The binder covers a patch of cobinamide adenosyltransferase from Synergistaceae where several loops meet short stretches of helix and the end of a strand. Charged and polar side chains mingle here with small residues and a few aromatic rings.

Target sequence: MDGEEGRVQIYTGCGKGKSTAAFGLAMRCAGNGGRVFVIQFQKARECGEHRSAEKLGVSVTRCAGGRGSSPCARRCPLLSAAFDIFERQSADLLILDEIMAAIRHGCVSLSDALALLSARPRGAELVMTGRGAPEALIERADLVTEMKKIKHYYDEGIPARRGVEF

The binder is a helical miniprotein of 78 residues. Its starting sequence is: MSPRERLAERLYRYAQEQEDAGLGFIVILAEAEGLESAEEFGDRVLELNAETFGVTEDDGGEDAEALRALRRQIEAAR

Computed backbone of the complex, before any changes:
């Protein structure tokens, strides 16, 4: 009856949809009474999904710095928050949005990301997003979806539109 | 806004549209370098992106294709 194991999911690739899919899952989980936490890496500027998530009771924390600076001198505070969430077993779903970018730019070490996966409680679902997921994380995941860019109107000169792309 | 600032804003919005926070971060890093011209800024963004993904525009694969697409965005802003 109890003890259903959470899974590790990765949404990666160069195509659009990675973060959008993760927020869609957040909406579904929160709508079913799940405790959902979203940590957004390397998103220095505000966007609309933060406000919507708050209305759904989804906790969203995002990177406060990184502009023109070196990677954080120590463990990223956002990664520390993820460890705290796992230690307290306070999440049914934890989303690490754009953590792959944080790893690639040196804000989060691969070893610390792997340690986080090892610290995951049995019942917590974990979703990690971002272009260029490292092989080591892919090997630890239960599901990996690669968003492939096949055709896009930006490549044909159509600009980004408010409320759709940002 | 200066031409450099307009290019930076265009590229940041492009990065958001692509759901490519890494590119967005690269644009911010290039802004912080204080380059004066839009041409220098665009070249720097391309250089940082190429270095980050270990590709050149002549390579095959999705990362190299993304780099070529980025160049087209920079050229379209002229």
């Amino acid at each position: 009856m109890d003890g259903e194991e959470g899974r590790v999911q990765i949404y990666t690739g160069c195509g659009k949809g990675k973060s959008t899919a993760a927020f869609g899952l957040a909406m579904r989980c929160a709508g079913n009474g799940g405790r959902v936490f979203v940590i957004q890496f390397q998103k220095a500027r505000e966007c609309g999904e933060h406000r919507s998530a708050e209305k759904l009771g989804v906790s969203v924390t995002r990177c406060a710095g990184g502009r023109g600076s070196s990677p954080c001198a120590r463990r990223c505070p956002l990664l520390s928050a993820a460890f705290d969430i796992f230690e307290r077993q306070s999440a049914d779903l934890l989303i690490l949005d754009e953590i792959m970018a944080a790893i690639r730019h040196g804000c989060v070490s691969l070893s610390d990301a792997l340690a986080l996966l090892s610290a995951r409680p049995r019942g917590a679902e974990l979703v990690m997003t971002g272009r260029g997921a490292p092989e080591a994380l892919i090997e630890r995941a239960d599901l990996v979806t690669e968003m492939k860019k096949i055709k896009h109107y930006y490549d044909e000169g159509i600009p980004a539109r408010r409320g759709v792309e940002f | 806004m200066s031409p450099r600032e307009r290019l930076a804003e265009r590229l940041y919005r492009y990065a958001q549209e692509q759901e490519d926070a890494g590119l967005g971060f690269i644009v911010i890093l290039a802004e912080a370098e204080g380059l004066e011209s839009a041409e220098e800024f665009g070249d720097r963004v391309l250089e940082l992106n190429a270095e980050t993904f270990g590709v050149t525009e002549d390579d095959g694969g999705e990362d190299a294709e993304a780099l070529r697409a980025l160049r087209r965005q920079i050229e379209a802003a002229r």

All structures and binding effects described here, however plausible, are computed predictions and have not been measured. Each step makes one substitution in the incumbent, the best design so far, and only a variant that ranks higher takes its place.

## Step 1: Ala21Ser

The Ala21Ser variant is predicted to be a weaker binder than the starting design. The substitution adds a hydroxyl to a small side chain in helix 2. Neither design can be placed reliably on the target, so contacts cannot explain the result. Ala21 stays.

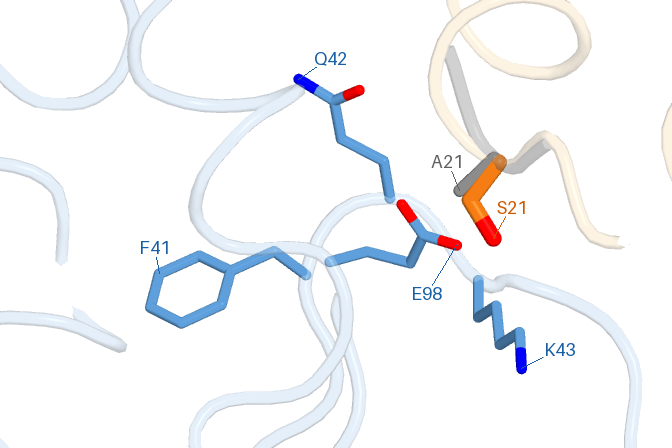
Ala21Ser, with the old side chain in gray, the new one in orange, and target residues Phe41, Gln42, Lys43 and Glu98 in blue. These views use one predicted model apiece and draw its polar contacts as dashes; a bond that most other predictions lack is treated as absent in the text.

## Step 2: Thr52Ile

The computed effect of Thr52Ile on binding is negative. This position in helix 3 keeps a branched side chain but loses its hydroxyl and gains hydrophobic bulk. Again neither design has a well-defined binding mode, which leaves the cause open. Thr52 is retained.

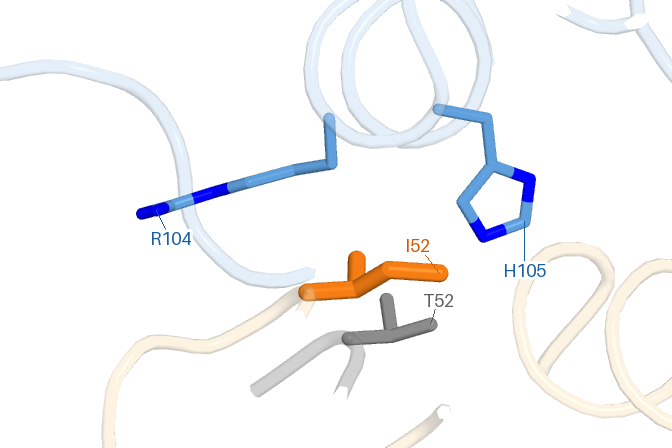
Thr52Ile, shown with target residues Arg104 and His105.

## Step 3: Leu29Arg

Modelling of Leu29Arg indicates improved binding to the target. With leucine at this helix 2 position, the binder's placement is uncertain. With arginine it takes up a defined position, and the new side chain forms a hydrogen bond to target His105. A long side chain with a polar tip may help orient the binder in a way that leucine cannot. The variant becomes the incumbent.

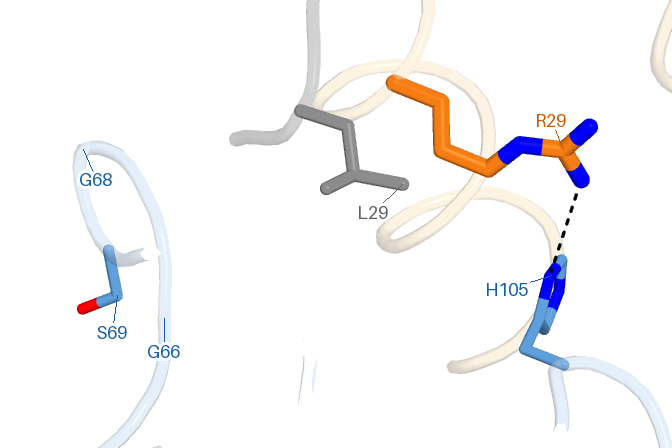
Leu29Arg, shown with target residues Gly66, Gly68, Ser69 and His105.

## Step 4: Phe25Val

For Phe25Val, predicted affinity is similar to the incumbent's. Phe25, in helix 2, rests against target Gln42 and His105, and the smaller valine reaches the same partners. A full aromatic ring therefore seems dispensable for this packing. With nothing gained, Phe25 stays.

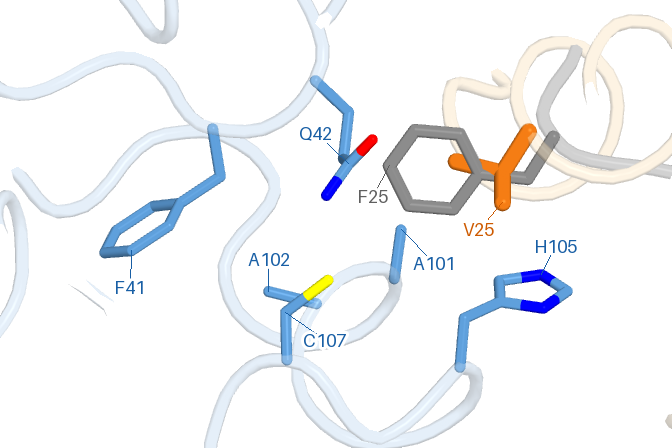
Phe25Val among target residues Phe41, Gln42, Ala101, Ala102, His105 and Cys107.

## Step 5: Phe25Lys

Checked computationally, Phe25Lys looks like an even trade. Lysine lies against target Gln42 and His105 just as phenylalanine does, probably because its methylene groups can stand in for part of the ring's nonpolar surface. The incumbent is unchanged.

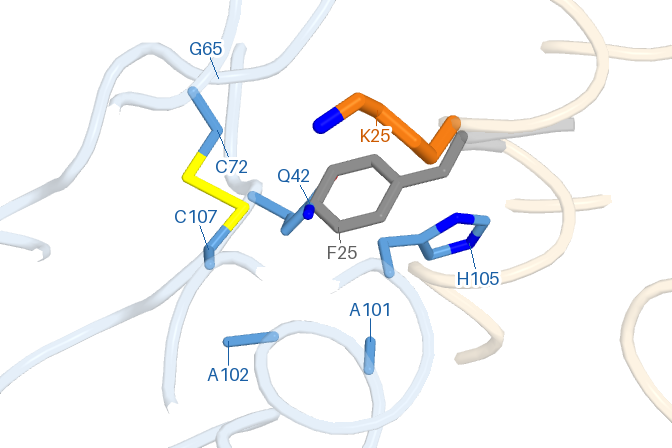
Phe25Lys with target residues including Gln42, Gly65, Ala101 and His105.

## Step 6: Glu19Leu

The Glu19Leu variant is predicted to be a far weaker binder than the incumbent. From a binder loop, Glu19 nestles against target Lys16, Gly17 and Ser19. It forms hydrogen bonds to the target backbone at Gly17, Lys18 and Ser19 and also to Thr20, while its own backbone bonds to Lys18.

With leucine, the binder has no dependable placement. Backbone amides at the start of a helix make a classic site for an anion, and a hydrocarbon side chain would presumably leave them unsatisfied. Glu19 is kept.

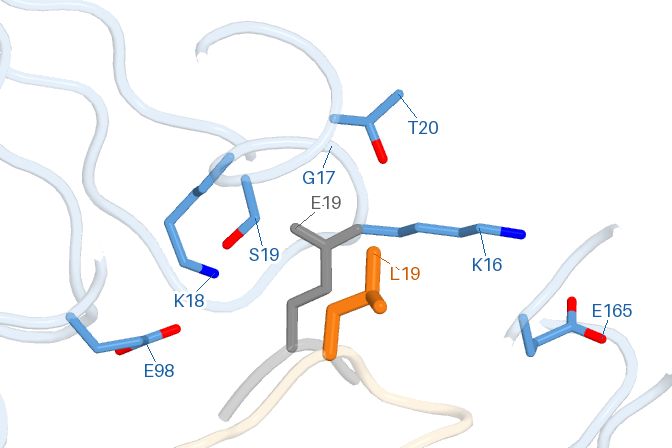
Glu19Leu beside target residues Lys16 through Thr20, Glu98 and Glu165.

## Step 7: Phe53Glu

The predicted effect of Phe53Glu on binding is negative. Phe53, in helix 3, lies against target Arg104 and Arg131, whereas the glutamate variant settles into no clear binding mode. An acid might seem a natural partner for arginines, but their flat guanidinium groups and aliphatic stems also pair well with aromatic rings. That broad surface appears to matter more here than opposite charge, and Phe53 stays.

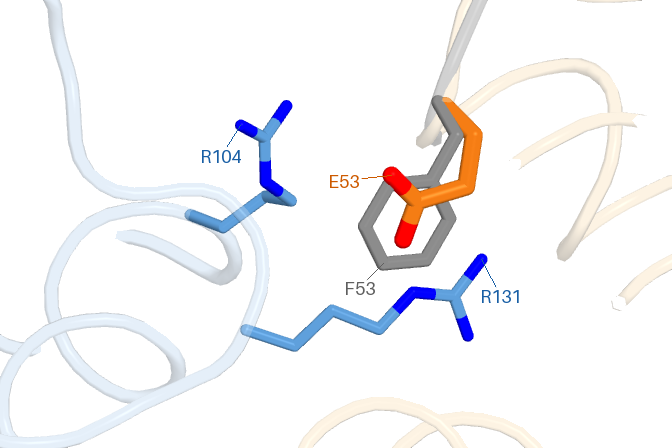
Phe53Glu, with the variant laid onto the incumbent's pose beside target Arg104 and Arg131.

## Step 8: Glu62Gln

Modelling of Glu62Gln indicates essentially unaltered binding. Glu62, in helix 4, touches target Cys14 and sits near the like charge of Glu146. Glutamine keeps the Cys14 contact, adds packing against target Lys148, and forms hydrogen bonds to Glu146 and the backbone of Lys149.

Elsewhere, binder Arg13 comes close to target Arg45, so one repulsion may simply be exchanged for another. The substitution is not carried forward.

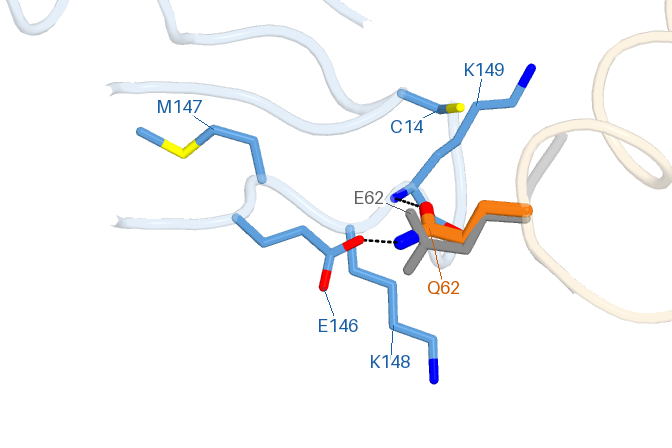
Glu62Gln with target residues Cys14 and Glu146 through Lys149.

## Step 9: Glu19Asp

For Glu19Asp, computed affinity is about the same as the incumbent's. The shorter acid gives up the hydrogen bonds to target Gly17 through Thr20 and forms a salt bridge with Lys43 as the binder shifts. Binder Tyr12 gains packing against target Gln42 and Ala44 and a hydrogen bond to the Ala64 backbone. Meanwhile, binder Glu17 leaves target Tyr154 and Glu165, and binder Gln18 loses its bond to Lys149.

The gains and losses seem to balance, suggesting that a carboxylate can find an alternative partner where leucine cannot. Glu19 remains.

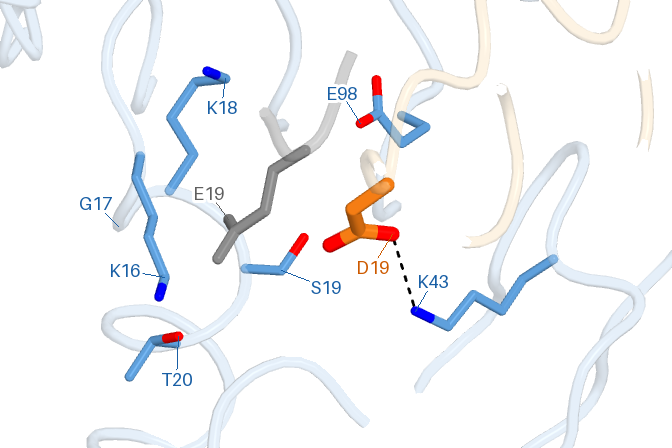
Glu19Asp with target residues Lys16 through Thr20, Lys43 and Glu98.

## Step 10: Phe53Ala

In the calculations, Phe53Ala looks like a downgrade. Alanine removes the ring that rests on target Arg104 and Arg131, and the binder's position becomes uncertain. Since a small neutral residue and an acid both fall short, loss of the ring's packing is the likeliest common cause. Phe53 is retained.

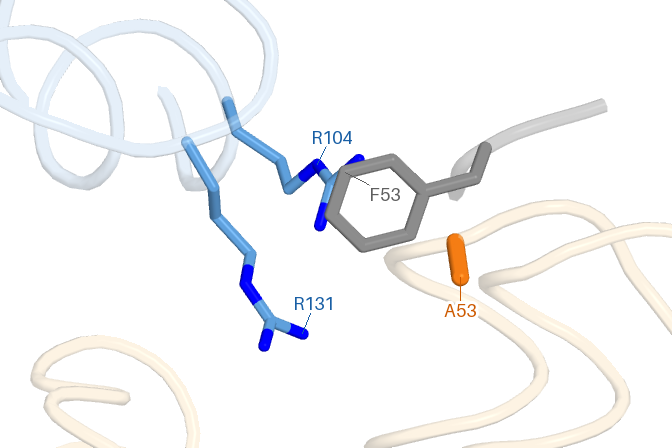
Phe53Ala beside target residues Arg104 and Arg131.

## Step 11: Glu62Asp

The Glu62Asp variant is predicted to be a stronger binder than the incumbent. Like glutamate, aspartate touches target Cys14 and lies near Glu146, but it also forms a salt bridge with Lys148. Elsewhere, the backbone of binder Ala21 gains a hydrogen bond to target Gln42, and binder Phe25 extends its packing to Gly65 and Ala102.

Shortening the acid thus helps where neutralizing it does not, perhaps by positioning the charge better and letting helix 2 sit more snugly. Asp62 joins Arg29 in the incumbent.

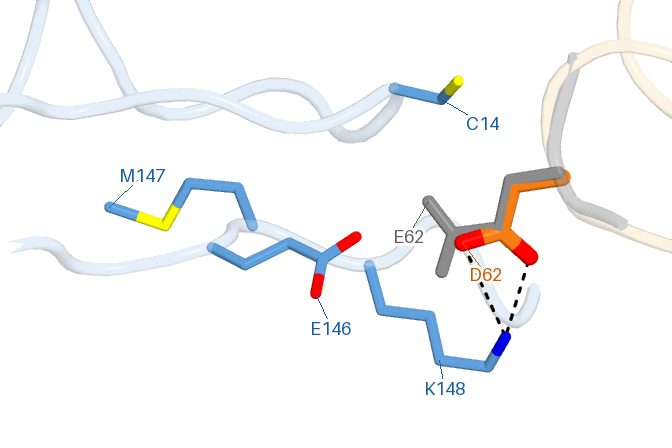
Glu62Asp with target residues Cys14, Glu146, Met147 and Lys148.

## Step 12: Glu31Asn

The modelled effect of Glu31Asn on binding is strongly negative. Glu31, in helix 2, forms a salt bridge with target Arg67. Asparagine is shorter and uncharged, and the variant cannot be placed with any assurance. The ion pair is plausibly an important tether to this target loop. Glu31 stays.

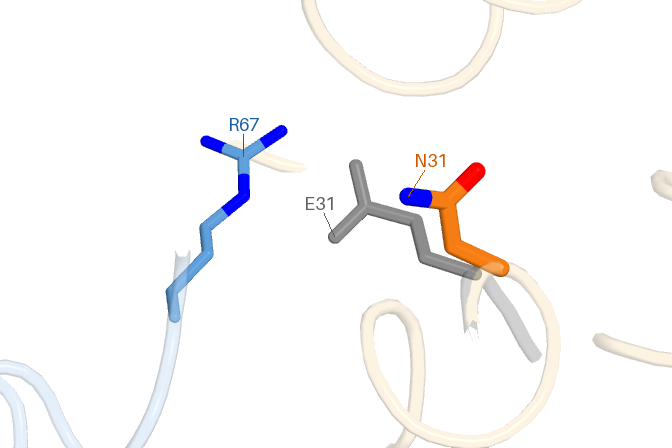
Glu31Asn, with the variant laid onto the incumbent's pose beside target Arg67.

## Step 13: Asp63Phe

Modelling of Asp63Phe indicates severely impaired binding. Asp63, in helix 4, forms a salt bridge with target Arg131, which phenylalanine replaces with packing against Cys14, Arg131 and Gly132. Other contacts rearrange: binder Glu9 gains a salt bridge to target Arg45, for example, while binder Tyr14 and the Glu19 backbone lose hydrogen bonds to Asp155 and Lys18, respectively.

The added packing apparently cannot repay the lost polar interactions. The same target arginine seems to favor a ring from position 53 and a charge from position 63. Asp63 is kept.

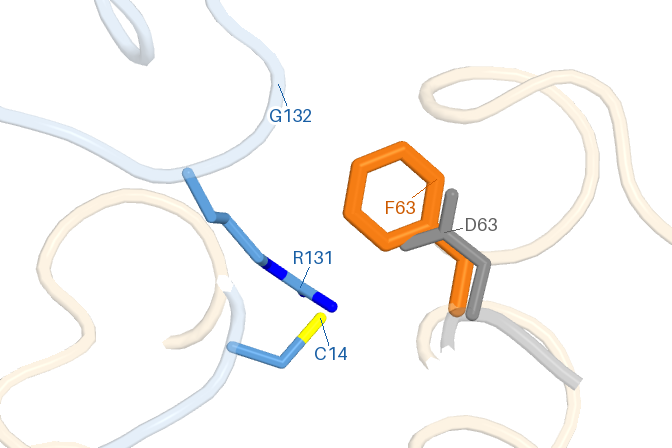
Asp63Phe with target residues Cys14, Arg131 and Gly132.

## Step 14: Gly22Asp

For Gly22Asp, predicted affinity is much higher than the incumbent's. Gly22, in helix 2, only grazes target Ala101. Aspartate fits against Ala101 and Arg104, forming a salt bridge with Arg104 and a hydrogen bond to His105. It probably fills a vacant site with a complementary charge, and replacing glycine may also steady the helix.

Helix 1 adjusts as well. Binder Tyr12 and Gln16 gain hydrogen bonds to the target backbone at Ala64 and Ala44, respectively, while binder Tyr14 loses its bond to Asp155 and Glu17 parts from Tyr154 and Glu165. The variant becomes the incumbent.

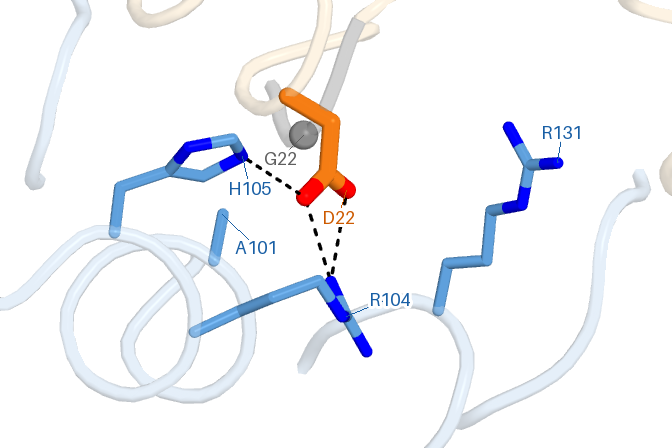
Gly22Asp with target residues Ala101, Arg104, His105 and Arg131.

## Step 15: Phe25Gln

Assessed computationally, Phe25Gln looks like a loss for binding. In the present incumbent, Phe25 contacts target Gln42, Gly65, Ala101, Ala102, His105 and Cys107. Glutamine retains packing only with Gln42 and His105, though it adds a hydrogen bond to the Gly65 backbone. Binder Tyr12 and Gln16 lose their newly gained bonds to the target backbone.

Valine and lysine were tolerated in an earlier design, where the ring was less enclosed. The difference may therefore reflect the changed surroundings as much as glutamine itself. Phe25 stays.

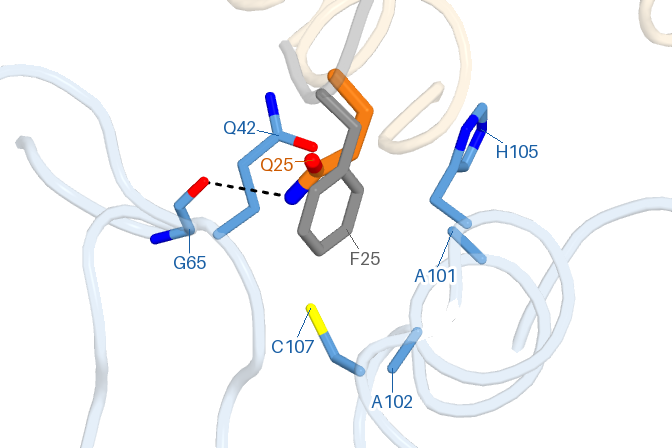
Phe25Gln among target residues Gln42, Gly65, Ala101, Ala102, His105 and Cys107.

## Step 16: Arg72Ile

The Arg72Ile variant is predicted to bind about as well as the incumbent. Arg72, in helix 4, merely brushes target Asp155, and isoleucine makes no lasting contact with the target. The position seems too peripheral to matter much, and Arg72 is retained.

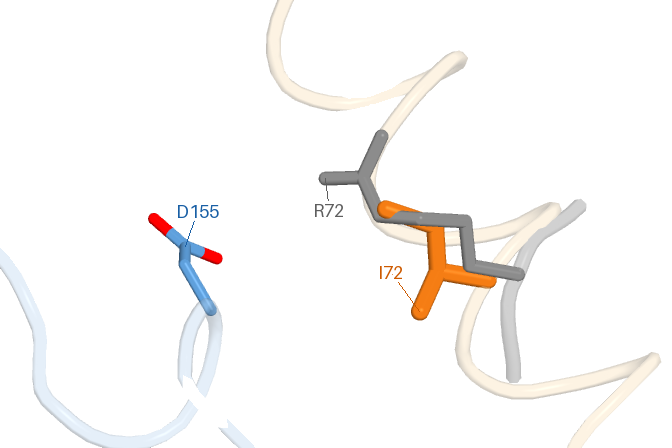
Arg72Ile, shown with target residue Asp155.

## Step 17: Ile28Trp

The expected effect of Ile28Trp on binding is negative. Ile28, in helix 2, sits against target Gly65 and Arg67. Tryptophan spreads across Gly66, Arg67 and Pro71 and forms a hydrogen bond to the Gly66 backbone.

Although some contacts appear elsewhere, including a salt bridge from binder Glu9 to target Arg45, binder Tyr12 loses its hold on Gln42 and Ala44. The bulky indole may win its local contacts at the expense of the neighboring fit. Ile28 stays.

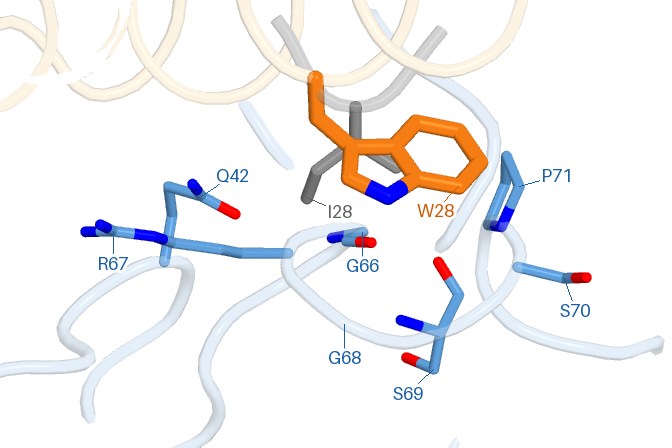
Ile28Trp with target residues Gln42 and Gly66 through Pro71.

## The resulting design

The best design is the incumbent from step 14, which carries Leu29Arg, Glu62Asp and Gly22Asp. It ranks far above the start in predicted binding and has a well-defined modelled interface.

Final sequence: MSPRERLAERLYRYAQEQEDADLGFIVIRAEAEGLESAEEFGDRVLELNAETFGVTEDDGGDDAEALRALRRQIEAAR

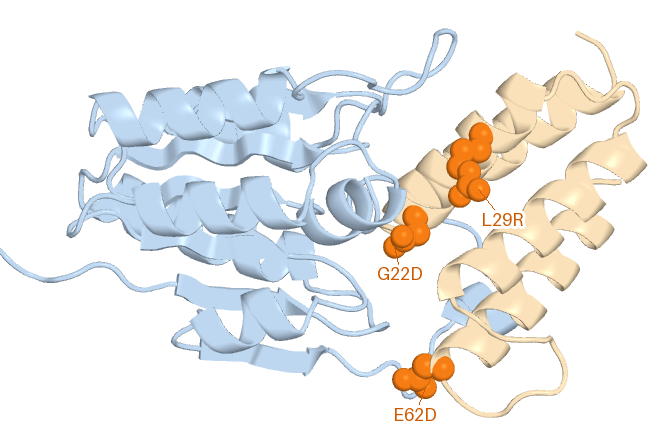
The whole final complex, with the target in pale blue, the binder in pale orange, and the side chains that differ from the start as orange spheres.

## What the target asks of a binder

The predictions favor acids placed to meet the target's arginines: binder Asp22 with Arg104, Glu31 with Arg67, and Asp63 with Arg131. Introducing the first brings a large computed gain, and replacing either of the others a large loss. In helix 1, binder Glu9 and Glu17 add salt bridges to target Arg67 and Arg45, while Tyr12 and Gln16 form hydrogen bonds to Gln42 and nearby target backbone.

Between these polar anchors, the models favor well-fitted packing. This means an aromatic ring at binder position 53 against Arg104 and Arg131, Phe25 in the hollow between Gln42 and His105, and a moderately sized Ile28 against Gly65 and Arg67. Binder Ala21, which ends up against target Gln42 and Glu98, is preferred to serine, and Thr52, against Arg104, to isoleucine.

Arg29, Asp62 and an acid at position 19 are also favored, though the reasons are less secure. In the final model Arg29 and Glu19 show no steady target contact, and Asp62 keeps only its packing against Cys14.

The predictions argue against removing the anchoring acids, trading the ring at position 53 for an acid or a small residue, putting glutamine at an enclosed position 25, or crowding position 28 with tryptophan. They favor side chains that match the local charge and shape while preserving the fit of the rest of the interface.